Interviewer: The target is a rhodanese-like domain-containing protein from Bdellovibrionota.

Target sequence: MSNTMMTLKEFHDSHLKLGKNDVILDVRNPGEYQEAHIANALNIPVTEVGSHADELKKYDHVYIHCKRGGRAKTAFDILSGAGLNNLVCVHDAGMDVWIESGYQVVRG

Starting minibinder sequence: SREERRRRLLREIEEILREILREHGGRMSSESRRQVRELIRLVQEILRDVNSRRFRRRVRRLMELVSKFLDSDFNDQEFSVRLVRLVMRLQQ

Co-folded model of the target and the binder:
């Protein structure tokens, strides 16, 4: 098992087919998450993600995304450095393109 | 001591922020440079009294502003990871 990258389009195409022990990780700030997020996504801001490494290690795959890709890459590097090898980074885009593309969101 | 630890971490954060301006300032937008200067001002405010009742609130504000800055046109993962790690230690 090794850490990988994927595009937002690839993530969208597969996100409804994730396994029961996969998690969608949103590393934006809580206000951004509350305004609109992907259903069932877990919110852990990028500035806090390192303290959740042990929890995140238990999933089969952790799909990391943010607003435009930058914070997701930072979280990916931090968690990789903490020894996680189950990471999938949505690196090229995020919730801005998700919303602009008309993909479904949840609020709250 | 907790005070000494807090001051040391804040000074390291300030040093990284100033290094970002020195090494990347010419390639950053005016808005991104303004964000870094605002971060430096907040760090300096926290340094004036690390025992303040407002310390935790100010650190949360710092974390929020760091997250917003990492959403900017600044693109250097080594600096981004270093900055986030220091801010996480400060919260602890």
């Amino acid at each position: 098992m090794s850490n990988t990258m994927m595009t937002l389009k690839e993530f969208h195409d597969s996100h409804l087919k994730l396994g029961k022990n996969d998690v969608i990780l949103d590393v934006r700030n809580p206000g951004e998450y509350q305004e609109a997020h992907i259903a069932n996504a877990l919110n852990i801001p990028v500035t806090e993600v390192g303290s959740h490494a042990d929890e995140l290690k238990k999933y089969d795959h952790v799909y990391i995304h943010c607003k435009r890709g930058g914070r997701a890459k930072t979280a990916f590097d931090i968690l990789s450095g903490a020894g996680l090898n189950n990471l999938v980074c949505v690196h090229d885009a995020g919730m801005d393109v998700w919303i602009e593309s008309g993909y479904q969101v949840v609020r709250g | 001591s907790r005070e000494e630890r807090r001051r040391r971490l804040l000074r390291e954060i300030e040093e990284i922020l100033r290094e970002i301006l020195r090494e990347h300032g010419g390639r950053m937008s005016s808005e991104s440079r303004r964000q870094v200067r605002e971060l430096i001002r907040l760090v300096q405010e926290i340094l004036r009294d690390v025992n303040s009742r407002r310390f935790r609130r100010r650190v949360r504000r710092l974390m929020e502003l760091v997250s917003k800055f990492l959403d900017s046109d600044f693109n250097d993962q080594e600096f981004s990871v270093r900055l986030v790690r220091l801010v996480m230690r400060l919260q602890q």

Designer: Every structure and binding outcome here is a prediction, with no affinity measurement behind it.

Interviewer: What do p.Gln77Ser and p.Met88Leu do in the binder's fourth helix?

Designer: Computed binding goes up, and both edits enter the parent sequence, the best design so far. Gln77 lay against the target's Lys73 and hydrogen-bonded to its Thr74; serine bonds to target Asp77 instead. Leu88 keeps methionine's contact with target Gly50 but trades Thr47 and Glu48 for Ser51. Either edit could account for the gain.

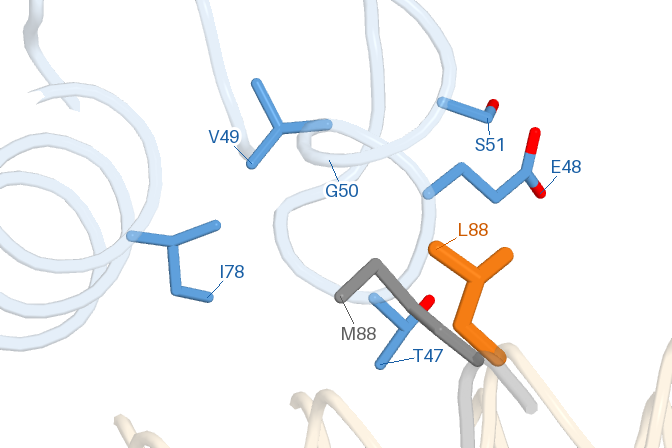
The p.Met88Leu site near target Thr47, Glu48, Gly50 and Ser51, with the old side chain gray, the new one orange and target residues blue. Dashes in these pictures mark polar contacts in a single prediction; the text follows the consensus of the predictions, so the two can differ.

Interviewer: What about p.Asp71Asn with p.Val81Leu?

Designer: Predicted affinity falls sharply, and no reliable complex emerges. In the parent, Asp71 on the binder's third helix forms salt bridges with target Arg68 and Arg71, while Val81 rests on target Ile78. Asparagine removes the charge and leucine adds bulk, so either could be responsible.

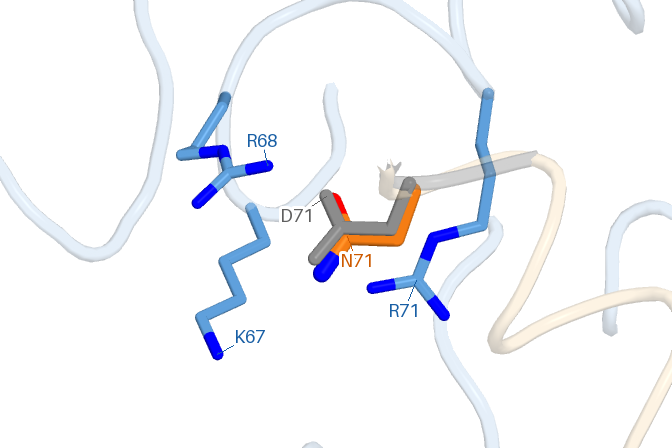
The p.Asp71Asn edit, overlaid on the parent's pose, beside target Lys67, Arg68 and Arg71.

Interviewer: And p.Glu64Tyr, p.Leu70Val, p.Asp71Asn and p.Ser72Gln together?

Designer: They are predicted to be strongly deleterious, again with no dependable placement. The binder's Glu64 and Leu70 only graze the target, and Ser72 has no lasting contact. That makes the lost charge of its Asp71 a natural suspect, though an unproven one.

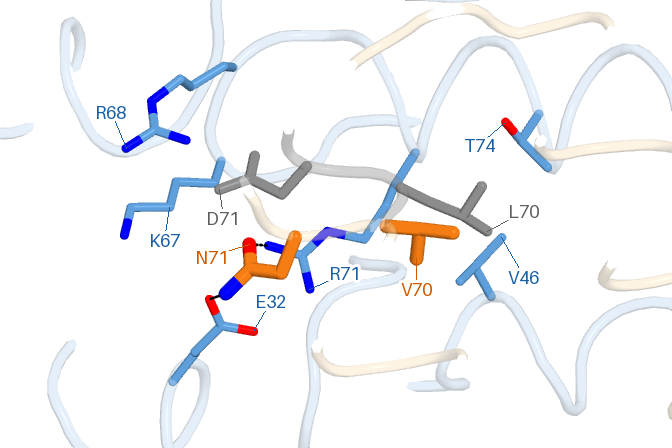
The p.Asp71Asn and p.Leu70Val edits near target Val46, Arg68, Arg71 and Thr74.

Interviewer: How do p.Met63Glu, p.Asp71Glu, p.Val81Ala and p.Leu88Ala fare?

Designer: Computed binding goes down steeply. Glu71 keeps the salt bridge to target Arg71 but loses the one to Arg68. The alanines largely give up the packing of Val81 on target Ile78 and of Leu88 on target Gly50 and Ser51. Glu63 adds a hydrogen bond to target Thr47, but the binder's Ser67 loses its bonds to target Asn29 and Arg71.

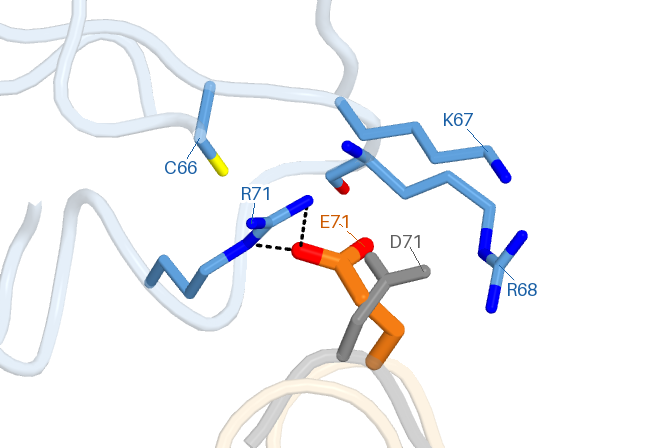
The p.Asp71Glu edit beside target Cys66, Lys67, Arg68 and Arg71.

Interviewer: What happens with p.Leu70Met and p.Ser72Thr?

Designer: Predicted affinity falls a long way. Met70, in the third helix, presses on target Thr74, which leucine only brushed, and Thr72, in the following loop, just reaches target Arg68. The binder's Leu88 loses target Ser51. These small shifts don't explain so large a drop.

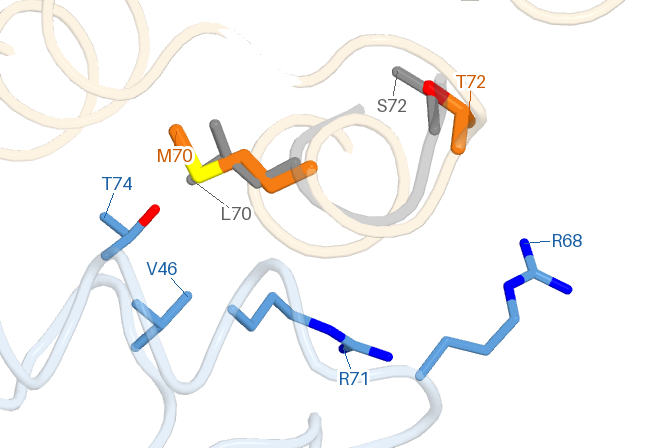
The p.Leu70Met and p.Ser72Thr edits near target Val46, Arg68, Arg71 and Thr74.

Interviewer: And p.Met63Phe with p.Ser67Asn, both in the third helix?

Designer: The pair is predicted to be highly deleterious. Phe63 sits on target Thr47, as methionine did. Asn67 keeps serine's hydrogen bonds to target Asn29 and Arg71, adds a bond to the Val27 backbone and touches Val46. However, the binder's Asp71 now lies near the like-charged target Glu32. Bulkier residues may shift the helix unfavorably even while adding contacts.

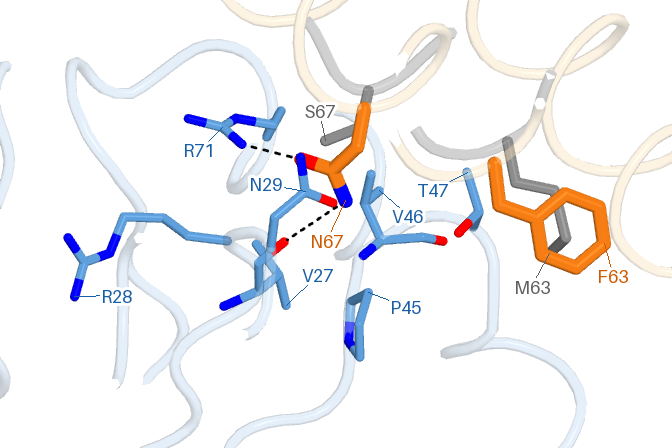
The p.Ser67Asn and p.Met63Phe edits near target Val27, Asn29, Val46, Thr47 and Arg71.

Interviewer: What comes of p.Ser67Tyr, p.Asp71Glu, p.Ser77Lys and p.Gln91Tyr?

Designer: Computed binding goes down drastically, leaving no trustworthy pose. Tyrosine may be too large for serine's place beside target Asn29 and Arg71. Lys77 could in principle pair with target Asp77, but target Lys73 is also nearby. No single edit can be blamed.

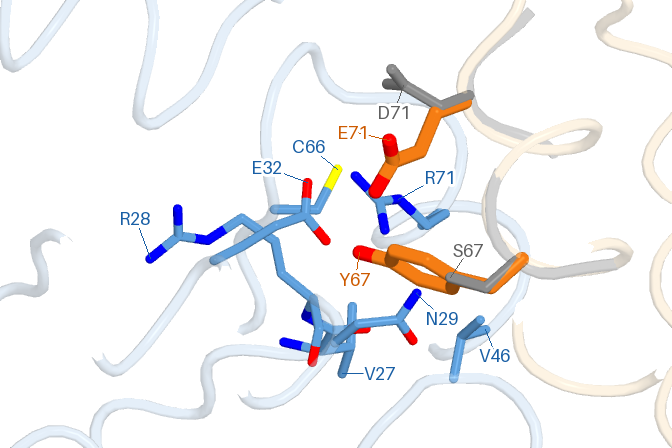
The p.Asp71Glu and p.Ser67Tyr edits, overlaid on the parent's pose, near target Asn29, Glu32, Val46 and Arg71.

Interviewer: What about p.Leu70Asn with p.Asp71Glu?

Designer: Predicted affinity falls heavily. Asn70 leans on target Arg71, and Glu71 bonds to the backbone of target Arg68, Gly70 and Arg71 but loses the Arg68 salt bridge. The binder's Val66 leaves target Thr47, and its Leu88 leaves Gly50 and Ser51. Perhaps the longer acid, or the loss of hydrophobic leucine, changes how the binder sits.

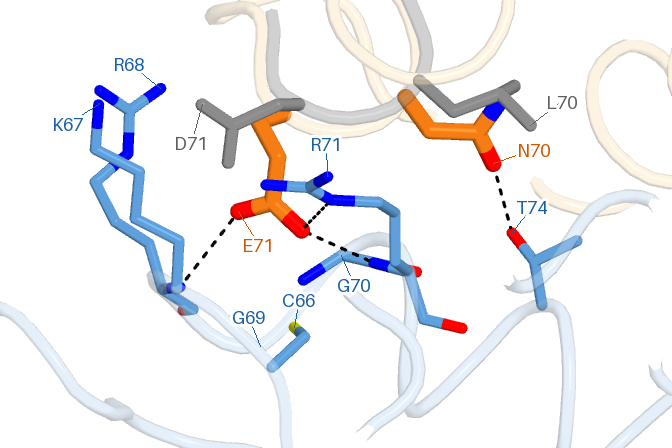
The p.Asp71Glu and p.Leu70Asn edits near target Arg68, Gly70, Arg71 and Thr74.

Interviewer: What do p.Met63Ala and p.Val84Ala do?

Designer: They are predicted to be beneficial, and both join the parent sequence. Met63 and Val84, on the third and fourth helices, lay against target Thr47, with Val84 also on Ile78; the alanines only skim them. Meanwhile, the binder's Leu88 gains target Glu48 and its Gln91 hydrogen-bonds to the Thr47 backbone. Smaller side chains plausibly let the helices settle closer.

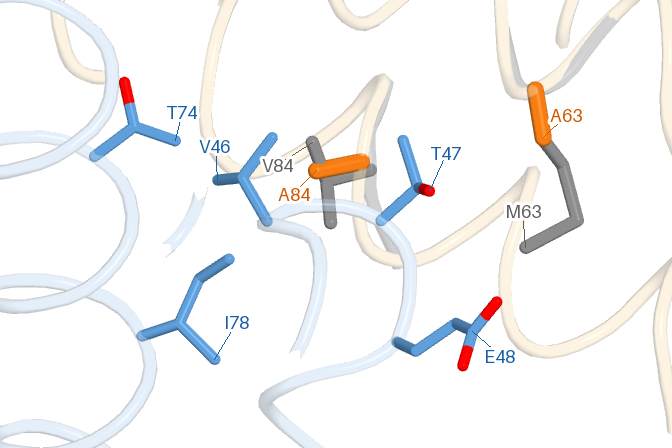
The p.Val84Ala and p.Met63Ala edits around target Val46, Thr47, Glu48 and Ile78.

Interviewer: And p.Ser67Gly, p.Lys68Glu, p.Phe79Leu and p.Arg85Leu?

Designer: Computed binding goes up, so the parent sequence takes all four. Gly67 replaces serine's hydrogen bonds with a backbone bond to target Arg71, and the binder's Glu64 and Ala63 settle onto target Asn29 and Thr47, respectively. Leu85 gives target Ile78 a hydrophobic partner where arginine hardly reached. Glu68 makes only glancing contact, though its charge may suit target Arg71, and Leu79 stays off the interface. The binder's Asp71 loses its salt bridge to target Arg68, so that link appears dispensable. The credit can't be divided among the edits.

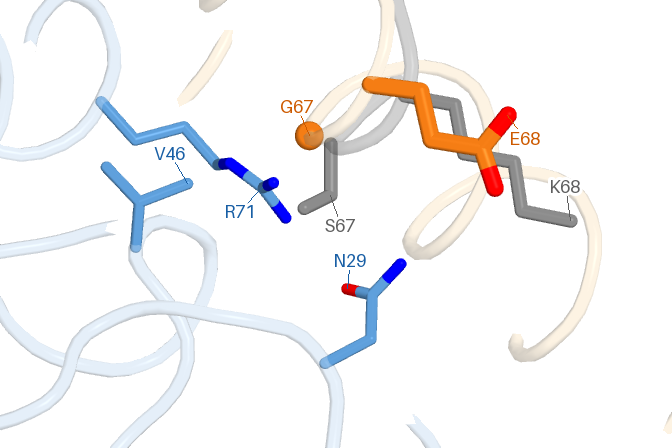
The p.Ser67Gly and p.Lys68Glu edits near target Asn29, Val46 and Arg71.

Interviewer: How about p.Ala63Leu, p.Glu64Asp, p.Glu68Gln and p.Leu88Lys?

Designer: Predicted affinity falls markedly. Lys88 gains a salt bridge with target Glu48 but abandons Gly50 and Ser51, and Asp64 still bonds to target Asn29 without packing against it. Gln68 drifts out of contact. Leu63 stays on target Thr47 while the binder's Val66 and Val87 come off it, suggesting that bulk here props the surfaces apart.

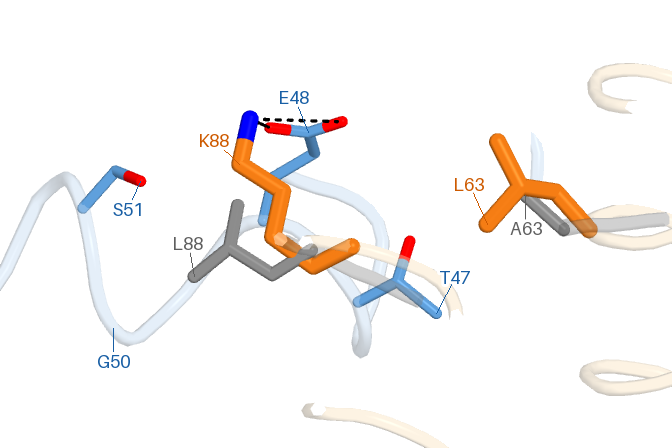
The p.Leu88Lys and p.Ala63Leu edits near target Thr47, Glu48, Gly50 and Ser51.

Interviewer: What follows from p.Asp71Gly, p.Leu85Ala, p.Gln91Asn and p.Gln92Phe?

Designer: Computed binding goes down. The parent's Asp71 pairs with target Arg71 and accepts hydrogen bonds from the backbone of Gly69, Gly70 and Arg71; glycine has just a backbone bond to target Arg68. Ala85 loses target Ile78, Asn91 no longer reaches the target's Thr47 backbone, and terminal Phe92 adds no firm contact. Any of these losses could contribute.

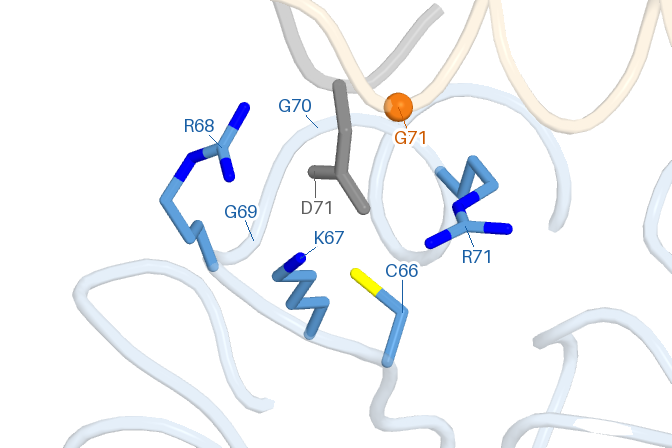
The p.Asp71Gly edit beside the target segment from Cys66 to Arg71.

Interviewer: And p.Gly26Asp, p.Leu47Arg, p.Arg54Glu and p.Leu65Gly?

Designer: These are predicted to be neutral, and the parent sequence stays as it is. They lie in the binder's first three helices and make no sustained target contact before or after, which probably explains the result. It doesn't show that they are harmless to folding.

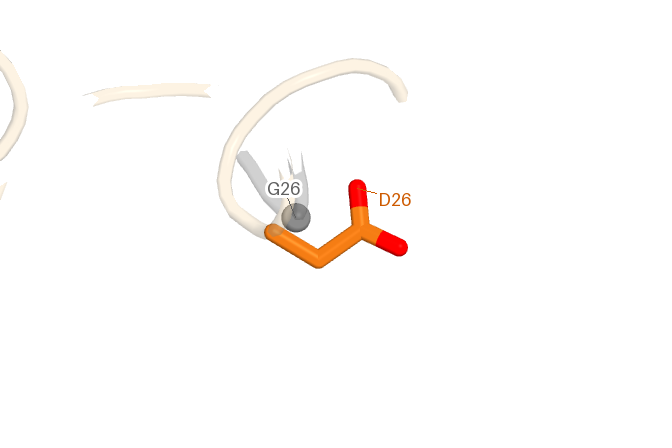
The p.Gly26Asp edit, with no target residue close enough to draw.

Interviewer: What about p.Gly67Ser with p.Leu88Arg?

Designer: Predicted affinity falls. Ser67 restores hydrogen bonds to target Asn29 and Arg71, and Arg88 bonds to the target's Gly50 backbone but loses Glu48. The binder's Asp71 regains its bridge to target Arg68 yet loses the Gly69 backbone bond, while its Ala63 and Val66 lift off target Thr47. Close fit seems to matter more than the added polar links.

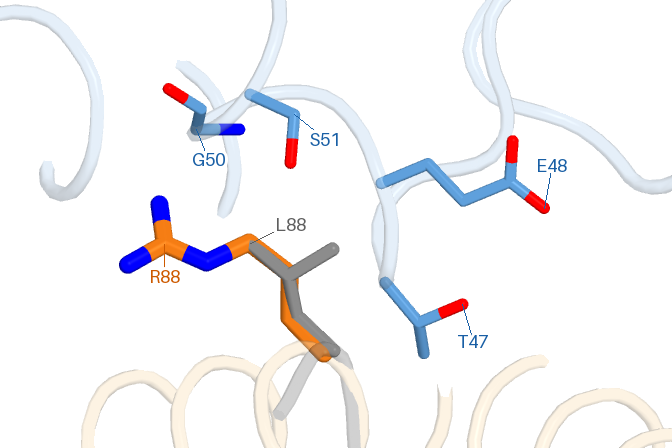
The p.Leu88Arg edit near target Thr47, Glu48, Gly50 and Ser51.

Interviewer: How do p.Ala63Phe, p.Glu64Ser, p.Asp71Glu and p.Ser80Asn turn out?

Designer: The combination is predicted to be severely deleterious. Phe63 spreads onto target Glu48, Ser64 keeps only a hydrogen bond with target Asn29, and Asn80, like serine, scarcely meets target Thr74. Glu71 retains the salt bridge to target Arg71 but misses the Gly69 backbone. The binder's Gly67 and Gln91 lose their bonds to target Arg71 and Thr47, respectively, as might happen if larger residues push it outward.

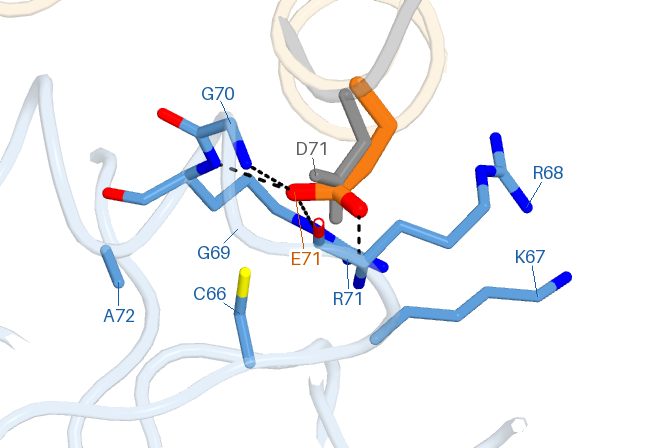
The p.Asp71Glu edit beside the target segment from Cys66 to Ala72.

Interviewer: And p.Ser77Asn with p.Leu85Pro?

Designer: Computed binding goes down substantially. Ser77 bonded to target Lys73 and Asp77; asparagine exchanges Lys73 for Thr74. Pro85 nearly lets go of target Ile78 and, lacking a backbone amide hydrogen, may distort the fourth helix. That would fit the binder's Leu88 slipping off target Gly50.

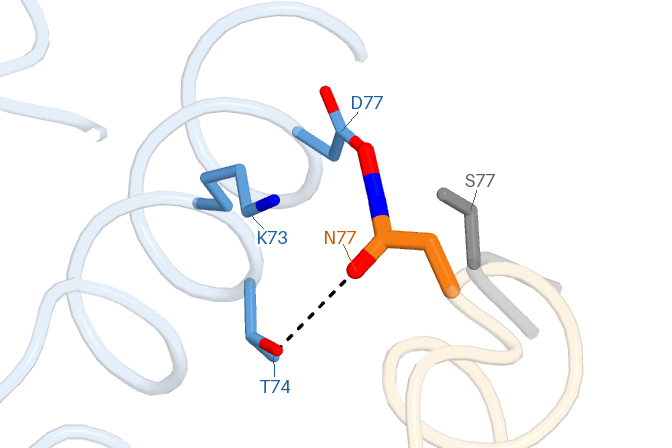
The p.Ser77Asn edit near target Lys73, Thr74 and Asp77.

Interviewer: What do p.Glu64Thr, p.Gly67Asp, p.Asp71Gln and p.Val81Tyr give?

Designer: Predicted affinity falls dramatically, with no credible bound arrangement. Thr64 replaces a residue nestled against target Asn29, Asp67 adds bulk and charge where glycine sat close, Gln71 cannot form a salt bridge with target Arg71, and Tyr81 may crowd target Asp77 and Ile78. Their effects can't be separated.

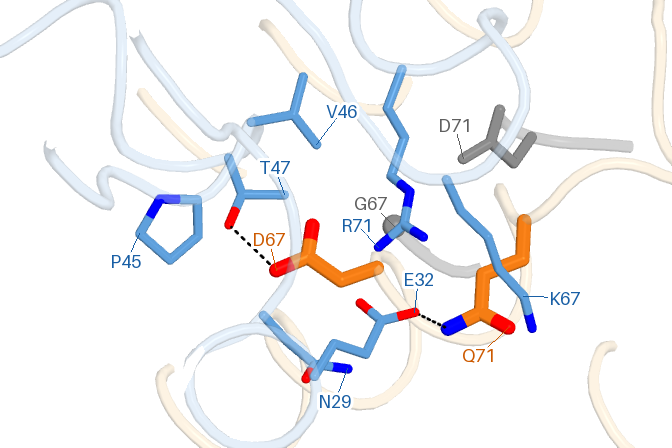
The p.Asp71Gln and p.Gly67Asp edits near target Asn29, Glu32, Val46 and Arg71.

Interviewer: Which design comes out best overall?

Designer: The parent sequence carrying p.Met63Ala, p.Ser67Gly, p.Lys68Glu, p.Gln77Ser, p.Phe79Leu, p.Val84Ala, p.Arg85Leu and p.Met88Leu. Its predicted binding is far better than the starting design's, and its interface is modelled with confidence.

Final sequence: SREERRRRLLREIEEILREILREHGGRMSSESRRQVRELIRLVQEILRDVNSRRFRRRVRRLAELVGEFLDSDFNDSELSVRLALLVLRLQQ

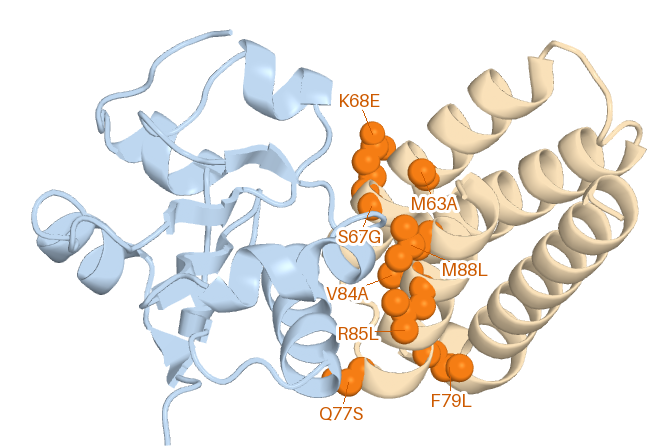
The whole final complex, with the target pale blue, the binder pale orange and side chains that differ from the start as orange spheres.

Interviewer: What does this target want from a binder?

Designer: The predictions favor a close fit by the third and fourth helices, though edits always came in groups, so each preference is an inference. Aspartate at binder position 71 appears to be the anchor, meeting target Arg71 and the backbone of Gly69 to Arg71. Every variant replacing it does worse, even with glutamate.

Small residues are favored at binder positions 63, 67 and 84, near target Thr47 and Arg71. Hydrophobic side chains supply the packing: Val66 and Val87 on target Thr47, Val81 and Leu85 on target Ile78, and Leu88 across target Glu48, Gly50 and Ser51. The binder's Glu64, Ser77 and Gln91 add hydrogen bonds to target Asn29, to Lys73 and Asp77, and to the Thr47 backbone, respectively.

In the binder, the predictions argue against bulk at 63 or 67, replacing Leu70 or Val81, positive charge at 88 and proline at 85. They also caution against adding a hydrogen bond or salt bridge at the expense of the surrounding fit.